# A nanobody against high-potential iron-sulfur protein, mutation by mutation

The nanobody covers a mixed surface on bacterial high-potential iron-sulfur protein: a short, largely nonpolar stretch of helix, and neighbouring loops that present hydrophobic side chains, exposed backbone and lysines.

Target sequence: MTKHTADTNRRRFIKLTVTGLAAAPLANAMFSGSAEAADMVSESEPTAVALKYKMDATKAPERKDKSAFCNNCSLYTGKPGDANGPCTVFGGKLVSSKGWCASWVKKA

Starting nanobody: QLQLVESGGGLVQAGGSMRLSCAASGTSSIIWNGWHRQAPGKQRELVAKIVGDKIAYDDSVKGRFTISRDNTKNTVYLQMNSLKVEDTAVYYCAAIVVSEDAEEYWGQGTQVTVSS

The predicted pose of the binder on its target:
């Protein structure tokens, strides 16, 4: 992006007249995943591994209550009918509504 | 790094009470605290957990055990009442910390023995 990218007609006059954070690429492509959409929790990310999160609750070996799913967890802030919704223990990232993790607490 | 130091275990008669403490020291953004136990010949099992202001218990201890947290002392407690012989186990405190590499931390364990 930086120097060899030929912008529209800019030859190179301003290559570094700039702007500390202006170089933070304002490229819209870099915002495409962040436009108000939260990322999905991966089963392999460190917090998910530590909390034993599974997108499919039936595959969670430490789950004892067979009725426990993200969609009925106090920490889930999405709608029960949605496929995915935010979870506060994952910082608002999306979890599968039919998933489960060790932080599950029955919704009051 | 986080260190968990447990205290309060020992011998108690059935029907008695005991309080376990788990003090956390070090840099921490703890998102989850829990007490586990492992009885002889059994797998380690979760007994109680606290996540934010939400608390849950295993059915076998509900109504008898209470988990609580004192944020000013960075300490989690397990109050155990109406103890039964089957509560005999090594009790472990655990915490999960948010960081770039979220990790699960464990105390060394404290023996609780309930005599009949």
């Amino acid at each position: 992006m930086t120097k060899h990218t030929a912008d529209t007609n800019r030859r190179r006059f301003i290559k570094l007249t700039v702007t500390g954070l202006a170089a933070a690429p304002l490229a819209n492509a870099m915002f495409s995943g962040s436009a108000e959409a939260a990322d999905m929790v991966s089963e392999s990310e460190p917090t998910a591994v530590a909390l034993k999160y599974k997108m499919d609750a039936t595959k969670a070996p430490e789950r004892k209550d067979k009725s426990a799913f993200c969609n009925n967890c106090s920490l889930y802030t999405g709608k029960p009918g949605d496929a995915n919704g935010p979870c506060t223990v994952f910082g608002g990232k999306l979890v599968s509504s039919k998933g489960w993790c060790a932080s599950w607490v029955k919704k009051a | 790094q986080l260190q968990l130091v447990e205290s309060g275990g020992g011998l108690v008669q059935a029907g008695g009470s005991m309080r376990l403490s788990c003090a956390a020291s070090g840099t921490s953004s703890i998102i989850w605290n829990g007490w586990h136990r492992q009885a002889p010949g059994k797998q380690r099992e979760l007994v109680a957990k606290i996540v934010g202001d939400k608390i849950a218990y295993d059915d076998s201890v509900k109504g008898r055990f209470t988990i609580s947290r004192d944020n000013t002392k960075n300490t989690v407690y397990l109050q155990m009442n109406s103890l039964k012989v089957e509560d005999t186990a090594v009790y472990y405190c655990a915490a999960i910390v948010v960081s770039e590499d979220a990790e699960e931390y464990w105390g060394q364990g404290t023996q609780v023995t309930v005599s009949s």

All structures and outcomes here come from computational prediction, with nothing measured. Numbering runs sequentially along each chain and follows no antibody scheme.

At the start, the binder's CDR1 lies against target Leu51, Val89 and Ser103. CDR2 meets the loops around target Leu75 and Val105, CDR3 covers the helix, and binder Glu45 and Asp58 pair with target Lys64. Each trial modifies the best design so far, called the reference, and is compared with it.

## Trial 1: alanine 56 to valine, glutamate 104 to isoleucine

Binder Ala56 in CDR2 rests on target Val105, while Glu104 in CDR3 forms a salt bridge with target Lys52. The predicted effect of the two mutations on affinity is detrimental, so the starting design remains the reference.

The variant cannot be placed reliably on the target. Isoleucine cannot keep the salt bridge and valine may crowd its neighbour, so either could be responsible.

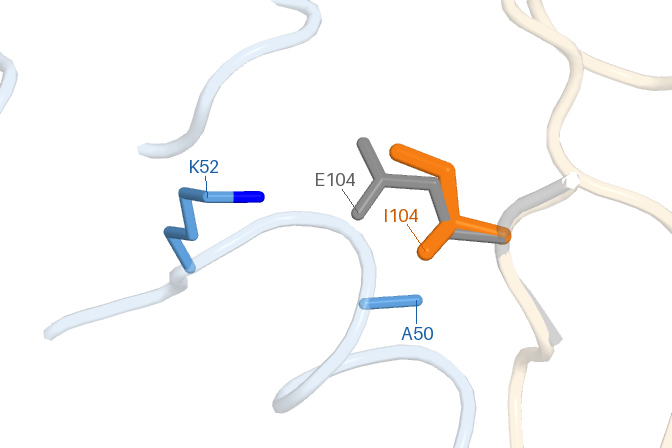
Glutamate 104 to isoleucine, overlaid on the earlier pose near target Ala50 and Lys52, with the old side chain gray, the new one orange and target residues blue. Each close-up shows one of several predicted models, with close polar atoms joined by dashes; the text follows the consensus of the predictions, so the two can differ.

## Trial 2: valine 97 to threonine

Val97 in CDR3 has no consistent contact with the target. The binder with threonine here is a stronger predicted hit and becomes the reference.

Thr97 finds no steady partner either, so contacts do not explain the gain. A similarly shaped but more polar residue may influence how the loop sits.

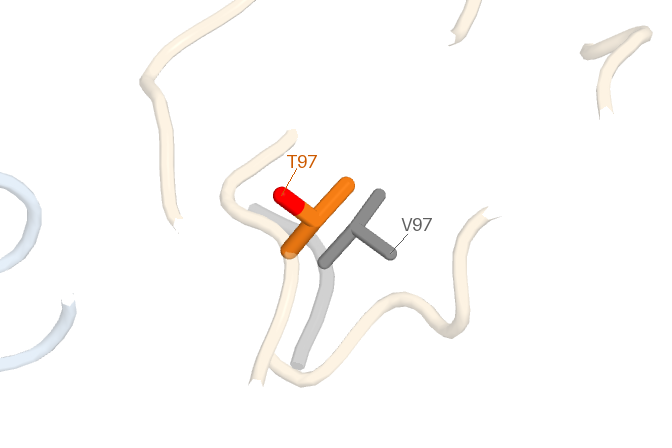
Valine 97 to threonine, with no target residue near enough to draw.

## Trial 3: isoleucine 96 to arginine, glutamate 103 to lysine

In CDR3, Ile96 sits against target Ala50 and Leu51, and Glu103 grazes that same alanine. With both mutations present, the binder's hold is expected to loosen greatly, and the pair is dropped.

No dependable binding mode emerges. Charge on a nonpolar patch is probably costly, as is added positive charge near target Lys52, but the two mutations cannot be separated.

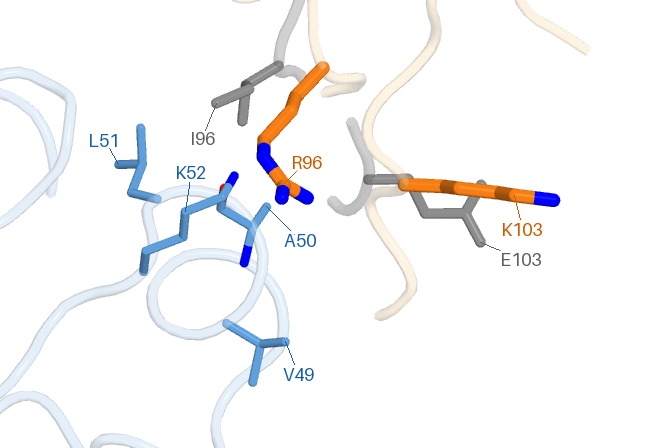
Isoleucine 96 to arginine and glutamate 103 to lysine, overlaid on the earlier pose beside target Ala50, Leu51 and Lys52.

## Trial 4: lysine 54 to glutamate

Lys54 in CDR2 lies along target Ser74 and Val105. If the binder acquires glutamate here, the modelled complex is less stable, so lysine stays.

The variant's placement is uncertain. Lysine may use its long hydrocarbon stem for packing, which the shorter, oppositely charged glutamate would imitate poorly.

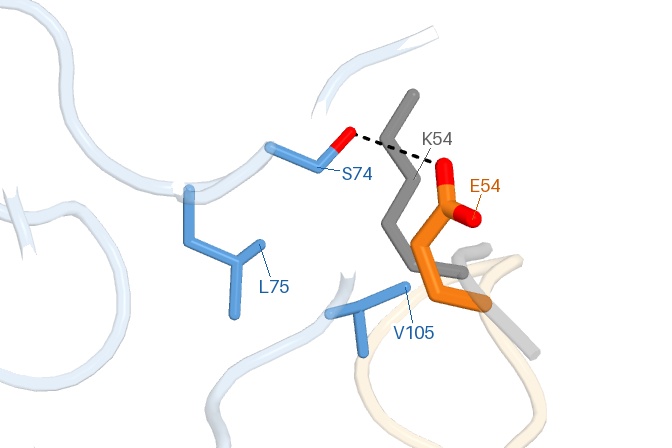
Lysine 54 to glutamate beside target Ser74, Leu75 and Val105.

## Trial 5: isoleucine 31 to tryptophan

In the current reference, Ile31 of CDR1 leans on target Leu51. Following the change to tryptophan, the nanobody is predicted to bind less tightly, and the mutation is set aside.

There is no trustworthy pose to inspect, but the indole may be too bulky for the space between the target's helix and loop.

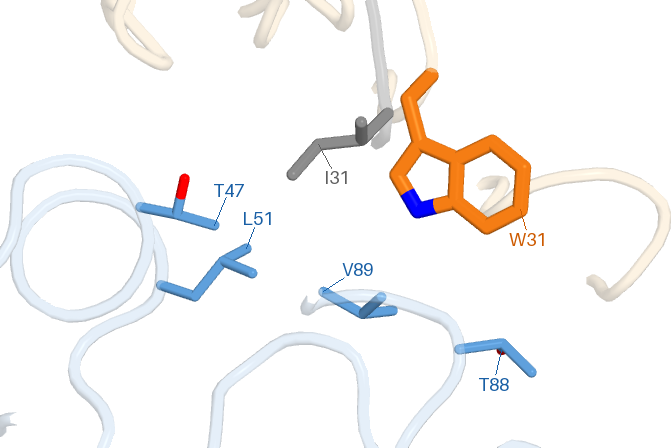
Isoleucine 31 to tryptophan among target Thr47, Leu51, Thr88 and Val89.

## Trial 6: lysine 49 to tyrosine, isoleucine 96 to leucine

Lys49 in CDR2 hydrogen-bonds to the backbone of target Ala102 and Trp104, while binder Ile96 covers target Ala50 and Leu51. This variant performs far worse than the reference in the prediction, and neither mutation is kept.

The complex has no well-defined arrangement. Tyrosine is unlikely to bridge backbone carbonyls as lysine's ammonium group can, though leucine's different branching may also contribute.

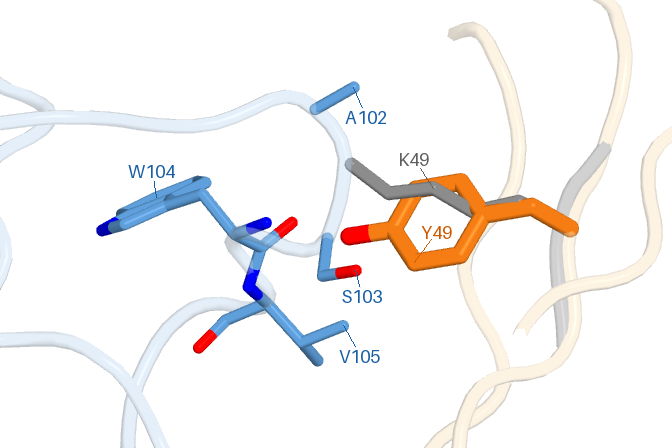
Lysine 49 to tyrosine, overlaid on the earlier pose beside target Ala102, Ser103 and Trp104.

## Trial 7: glycine 52 to phenylalanine

Gly52 in CDR2 makes no lasting contact with the target. The computed effect of phenylalanine on affinity is beneficial, and this variant becomes the reference.

The new ring settles against target Leu75, Thr88 and Val89. It probably buries a hydrophobic patch that glycine, lacking a side chain, leaves uncovered.

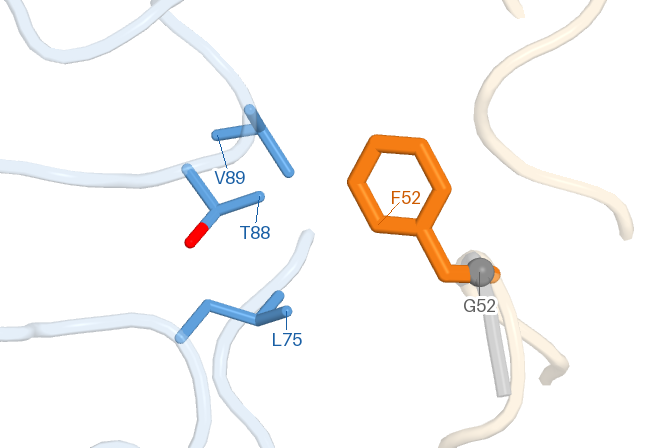
Glycine 52 to phenylalanine beside target Leu75, Thr88 and Val89.

## Trial 8: isoleucine 55 to threonine

Ile55 in CDR2 only brushes target Val105. With threonine, the binder is a comparable predicted hit, so the reference is unchanged.

Thr55 is just as peripheral, suggesting that this side chain matters little. Binder Lys54 loses a contact with target Leu75 at no evident cost.

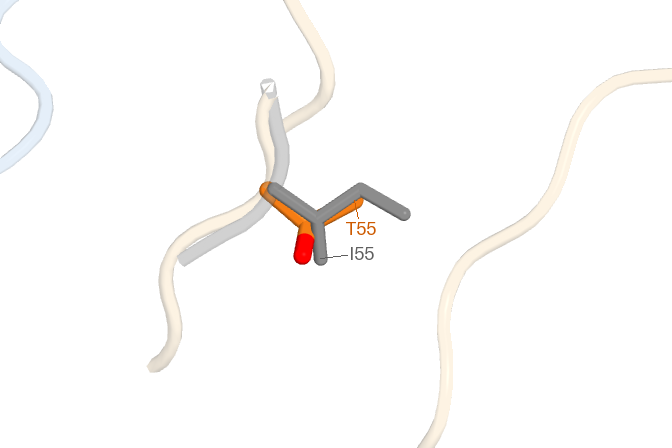
Isoleucine 55 to threonine, with no target residue close enough to show.

## Trial 9: glutamate 104 to alanine

Binder Glu104, the partner of target Lys52, now changes alone. With alanine in its place, the hold on the target is expected to loosen sharply, and glutamate is retained.

No reliable pose remains. Both variants lacking this carboxylate fare worse, and this single mutation points to the salt bridge as the likely reason.

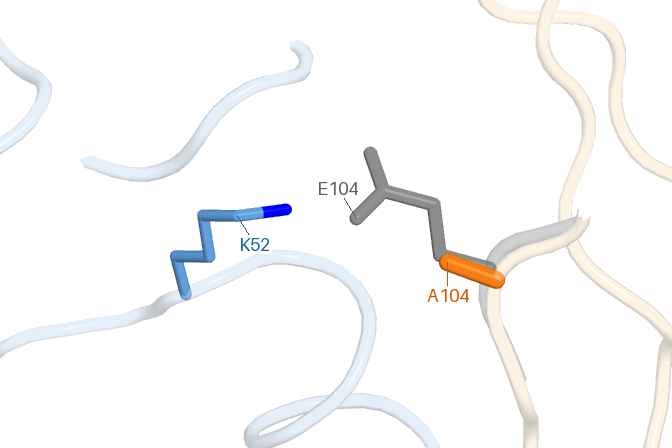
Glutamate 104 to alanine, overlaid on the earlier pose opposite target Lys52.

## Trial 10: isoleucine 31 to tyrosine

Binder Ile31 now only skims target Thr47, Leu51 and Val89. If it becomes tyrosine, the modelled complex is much less stable, so the reference stands.

Tyr31 contacts target Val89, and binder Glu45 and Asp58 regain salt bridges to target Lys64. However, binder Lys54 leaves target Ser74 and Leu75, and binder Ala102 leaves target Pro46. Together with the tryptophan result, this suggests that a large ring here displaces the nanobody.

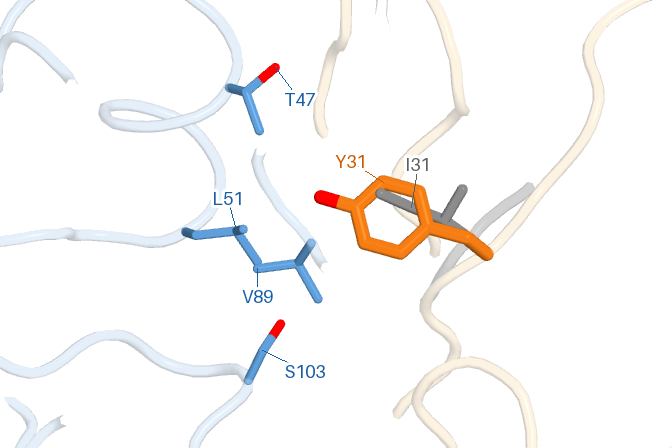
Isoleucine 31 to tyrosine near target Thr47, Leu51, Val89 and Ser103, with the old binder overlaid on the new pose.

## Trial 11: tryptophan 32 to glutamate

Trp32 in CDR1 lies against target Leu51 and Ser103 and hydrogen-bonds to the backbone of target Ala102. After mutation to glutamate, the nanobody is predicted to bind about as tightly as before, and the reference keeps tryptophan.

Glu32 gives up those contacts for a hydrogen bond to target Ser103. Either that bond compensates, or the indole contributes less than its size suggests.

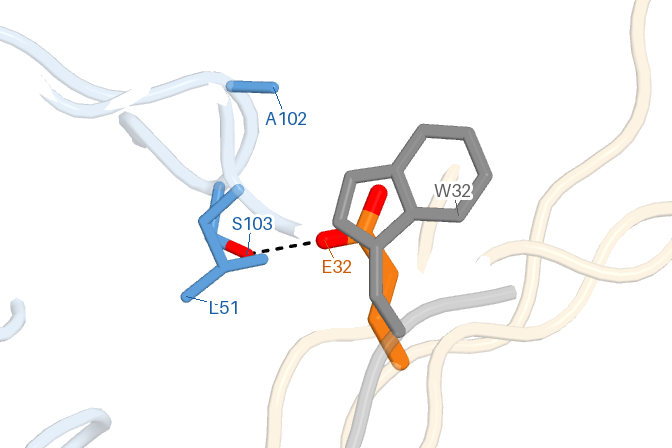
Tryptophan 32 to glutamate beside target Leu51, Ala102 and Ser103.

## Trial 12: alanine 102 to valine

The binder's own Ala102, in CDR3, nestles against target Pro46 and Thr47. The valine variant's computed performance is far worse than the reference's, so alanine stays.

Valine touches the same residues, and binder Ile31 even gains packing against target Val89, so the contacts leave the loss unexplained. A branched side chain may fit poorly so close to the helix.

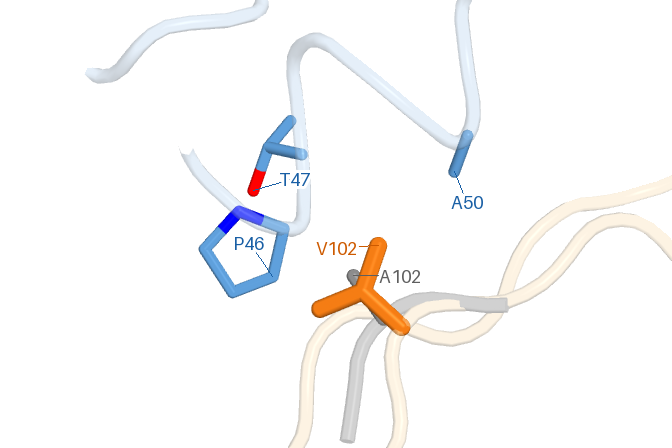
Binder alanine 102 to valine beside target Pro46, Thr47 and Ala50.

## Trial 13: isoleucine 31 to valine, tryptophan 32 to tyrosine

Binder Ile31 lightly touches target Thr47, Leu51 and Val89, while its neighbour Trp32 engages target Leu51, Ala102 and Ser103. Provided both mutations are present, the binder's hold is expected to tighten, and both are carried forward.

Val31 rests on target Val89 and Tyr32 on target Ala102. Binder Val98 gains contact with target Thr47, while binder Lys54 loses target Leu75. A slimmer CDR1 may let CDR3 seat better, though neither mutation can take the credit alone.

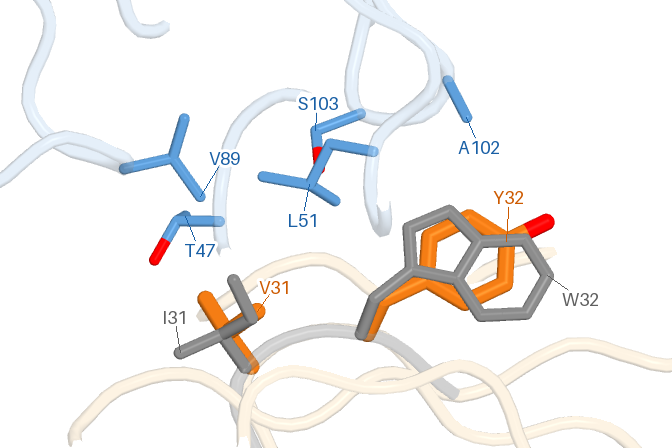
Isoleucine 31 to valine and tryptophan 32 to tyrosine among target Thr47, Leu51, Val89, Ala102 and Ser103.

## Trial 14: isoleucine 55 to threonine, serine 99 to glycine

Binder Ile55 grazes target Val105, and Ser99 in CDR3 grazes target Thr47. Once the binder acquires both mutations, the modelled complex is more stable, giving a new reference.

The Gly99 backbone hydrogen-bonds to target Thr47, while binder Thr55 remains marginal and binder Val51 loses contact with target Val105. Since Thr55 alone makes little difference on an earlier reference, glycine is the likelier cause, perhaps by letting the loop bend toward the helix.

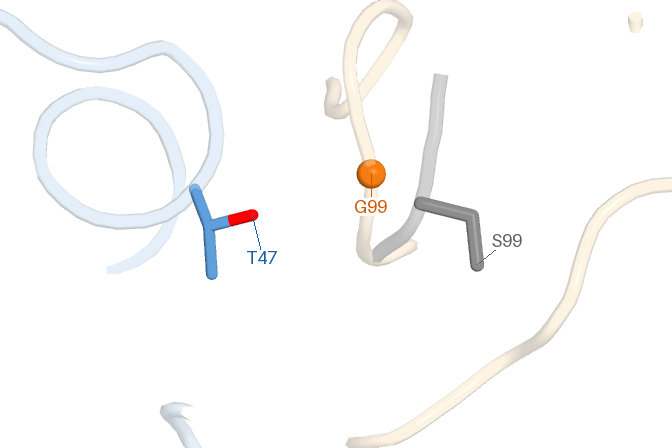
Serine 99 to glycine beside target Thr47.

## Trial 15: lysine 54 to tyrosine, alanine 56 to aspartate

In CDR2, Lys54 still lies along target Ser74 and Val105, whereas Ala56 now has no steady partner. Following these mutations, the nanobody is predicted to bind about as tightly as the reference, which is kept.

Tyr54 covers target Ser74, Leu75 and Val105, Asp56 brushes target Trp104, Val105 and Lys106, and binder Val51 regains target Val105. The ring plausibly substitutes for lysine's stem, although opposing effects of the two mutations could cancel.

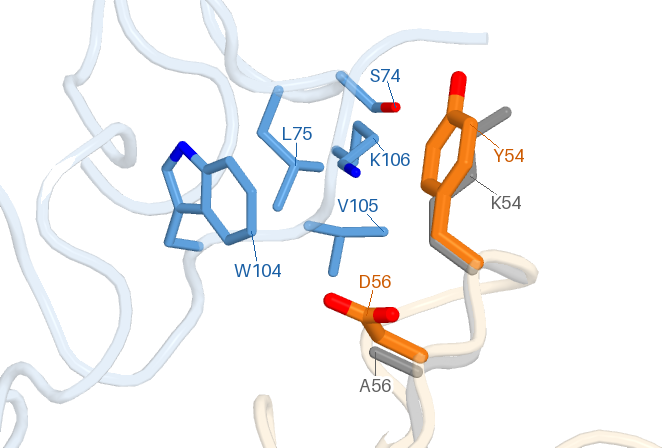
Lysine 54 to tyrosine and alanine 56 to aspartate beside target Ser74, Leu75, Trp104, Val105 and Lys106.

## Trial 16: isoleucine 96 to tyrosine

Binder Ile96 still sits on target Ala50 and Leu51. The tyrosine variant is computed to perform worse than the reference, so isoleucine stays.

Tyr96 keeps target Leu51 but trades target Ala50 for target Ala102. Binder Tyr32 and Val51 gain target Ser103 and Val105, respectively. These additions apparently cannot replace a compact aliphatic fit against the helix.

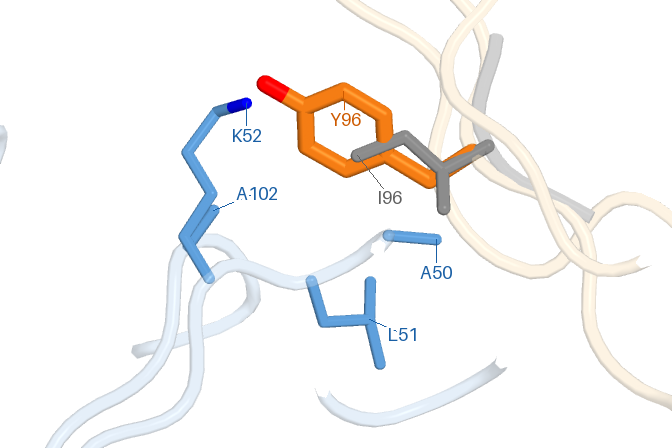
Isoleucine 96 to tyrosine among target Ala50, Leu51, Lys52 and Ala102.

## The best design and what this target wants

The best design comes from trial 14 and differs from the start by Val31, Tyr32, Phe52, Thr55, Thr97 and Gly99. It ranks far above the start, with a confidently predicted interface.

Final nanobody: QLQLVESGGGLVQAGGSMRLSCAASGTSSIVYNGWHRQAPGKQRELVAKIVFDKTAYDDSVKGRFTISRDNTKNTVYLQMNSLKVEDTAVYYCAAITVGEDAEEYWGQGTQVTVSS

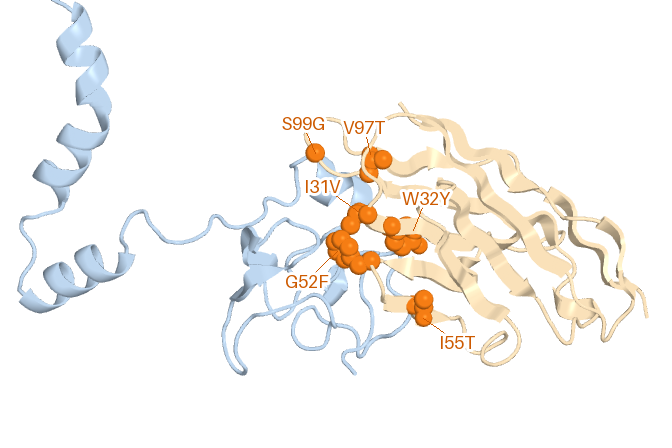
The whole final complex, with the target pale blue, the binder pale orange and side chains that differ from the start as orange spheres.

Along the target's helix, the predictions favor a closely fitting CDR3: aliphatic Ile96 on target Ala50 and Leu51, small Ala102 on target Pro46 and Thr47, and Val98 with flexible Gly99 at target Thr47. Just beyond, they favor an acidic residue at binder position 104, facing target Lys52.

Over the loops, they favor binder Phe52 on target Leu75, Thr88 and Val89, with binder Val51 alongside and a side chain long enough to pack at position 54. Binder Lys49 appears worth keeping for its bonds to the target backbone, although it is never changed alone. In CDR1, valine 31 with tyrosine 32 is the preferred pair, and position 32 seems the more tolerant.

The predictions argue against large rings at binder positions 31 and 96, valine at 102, glutamate at 54, loss of the acid at 104 and, more tentatively, added positive charge in CDR3. Extra contacts alone are a poor guide: even the salt bridges to target Lys64 are absent from the best design.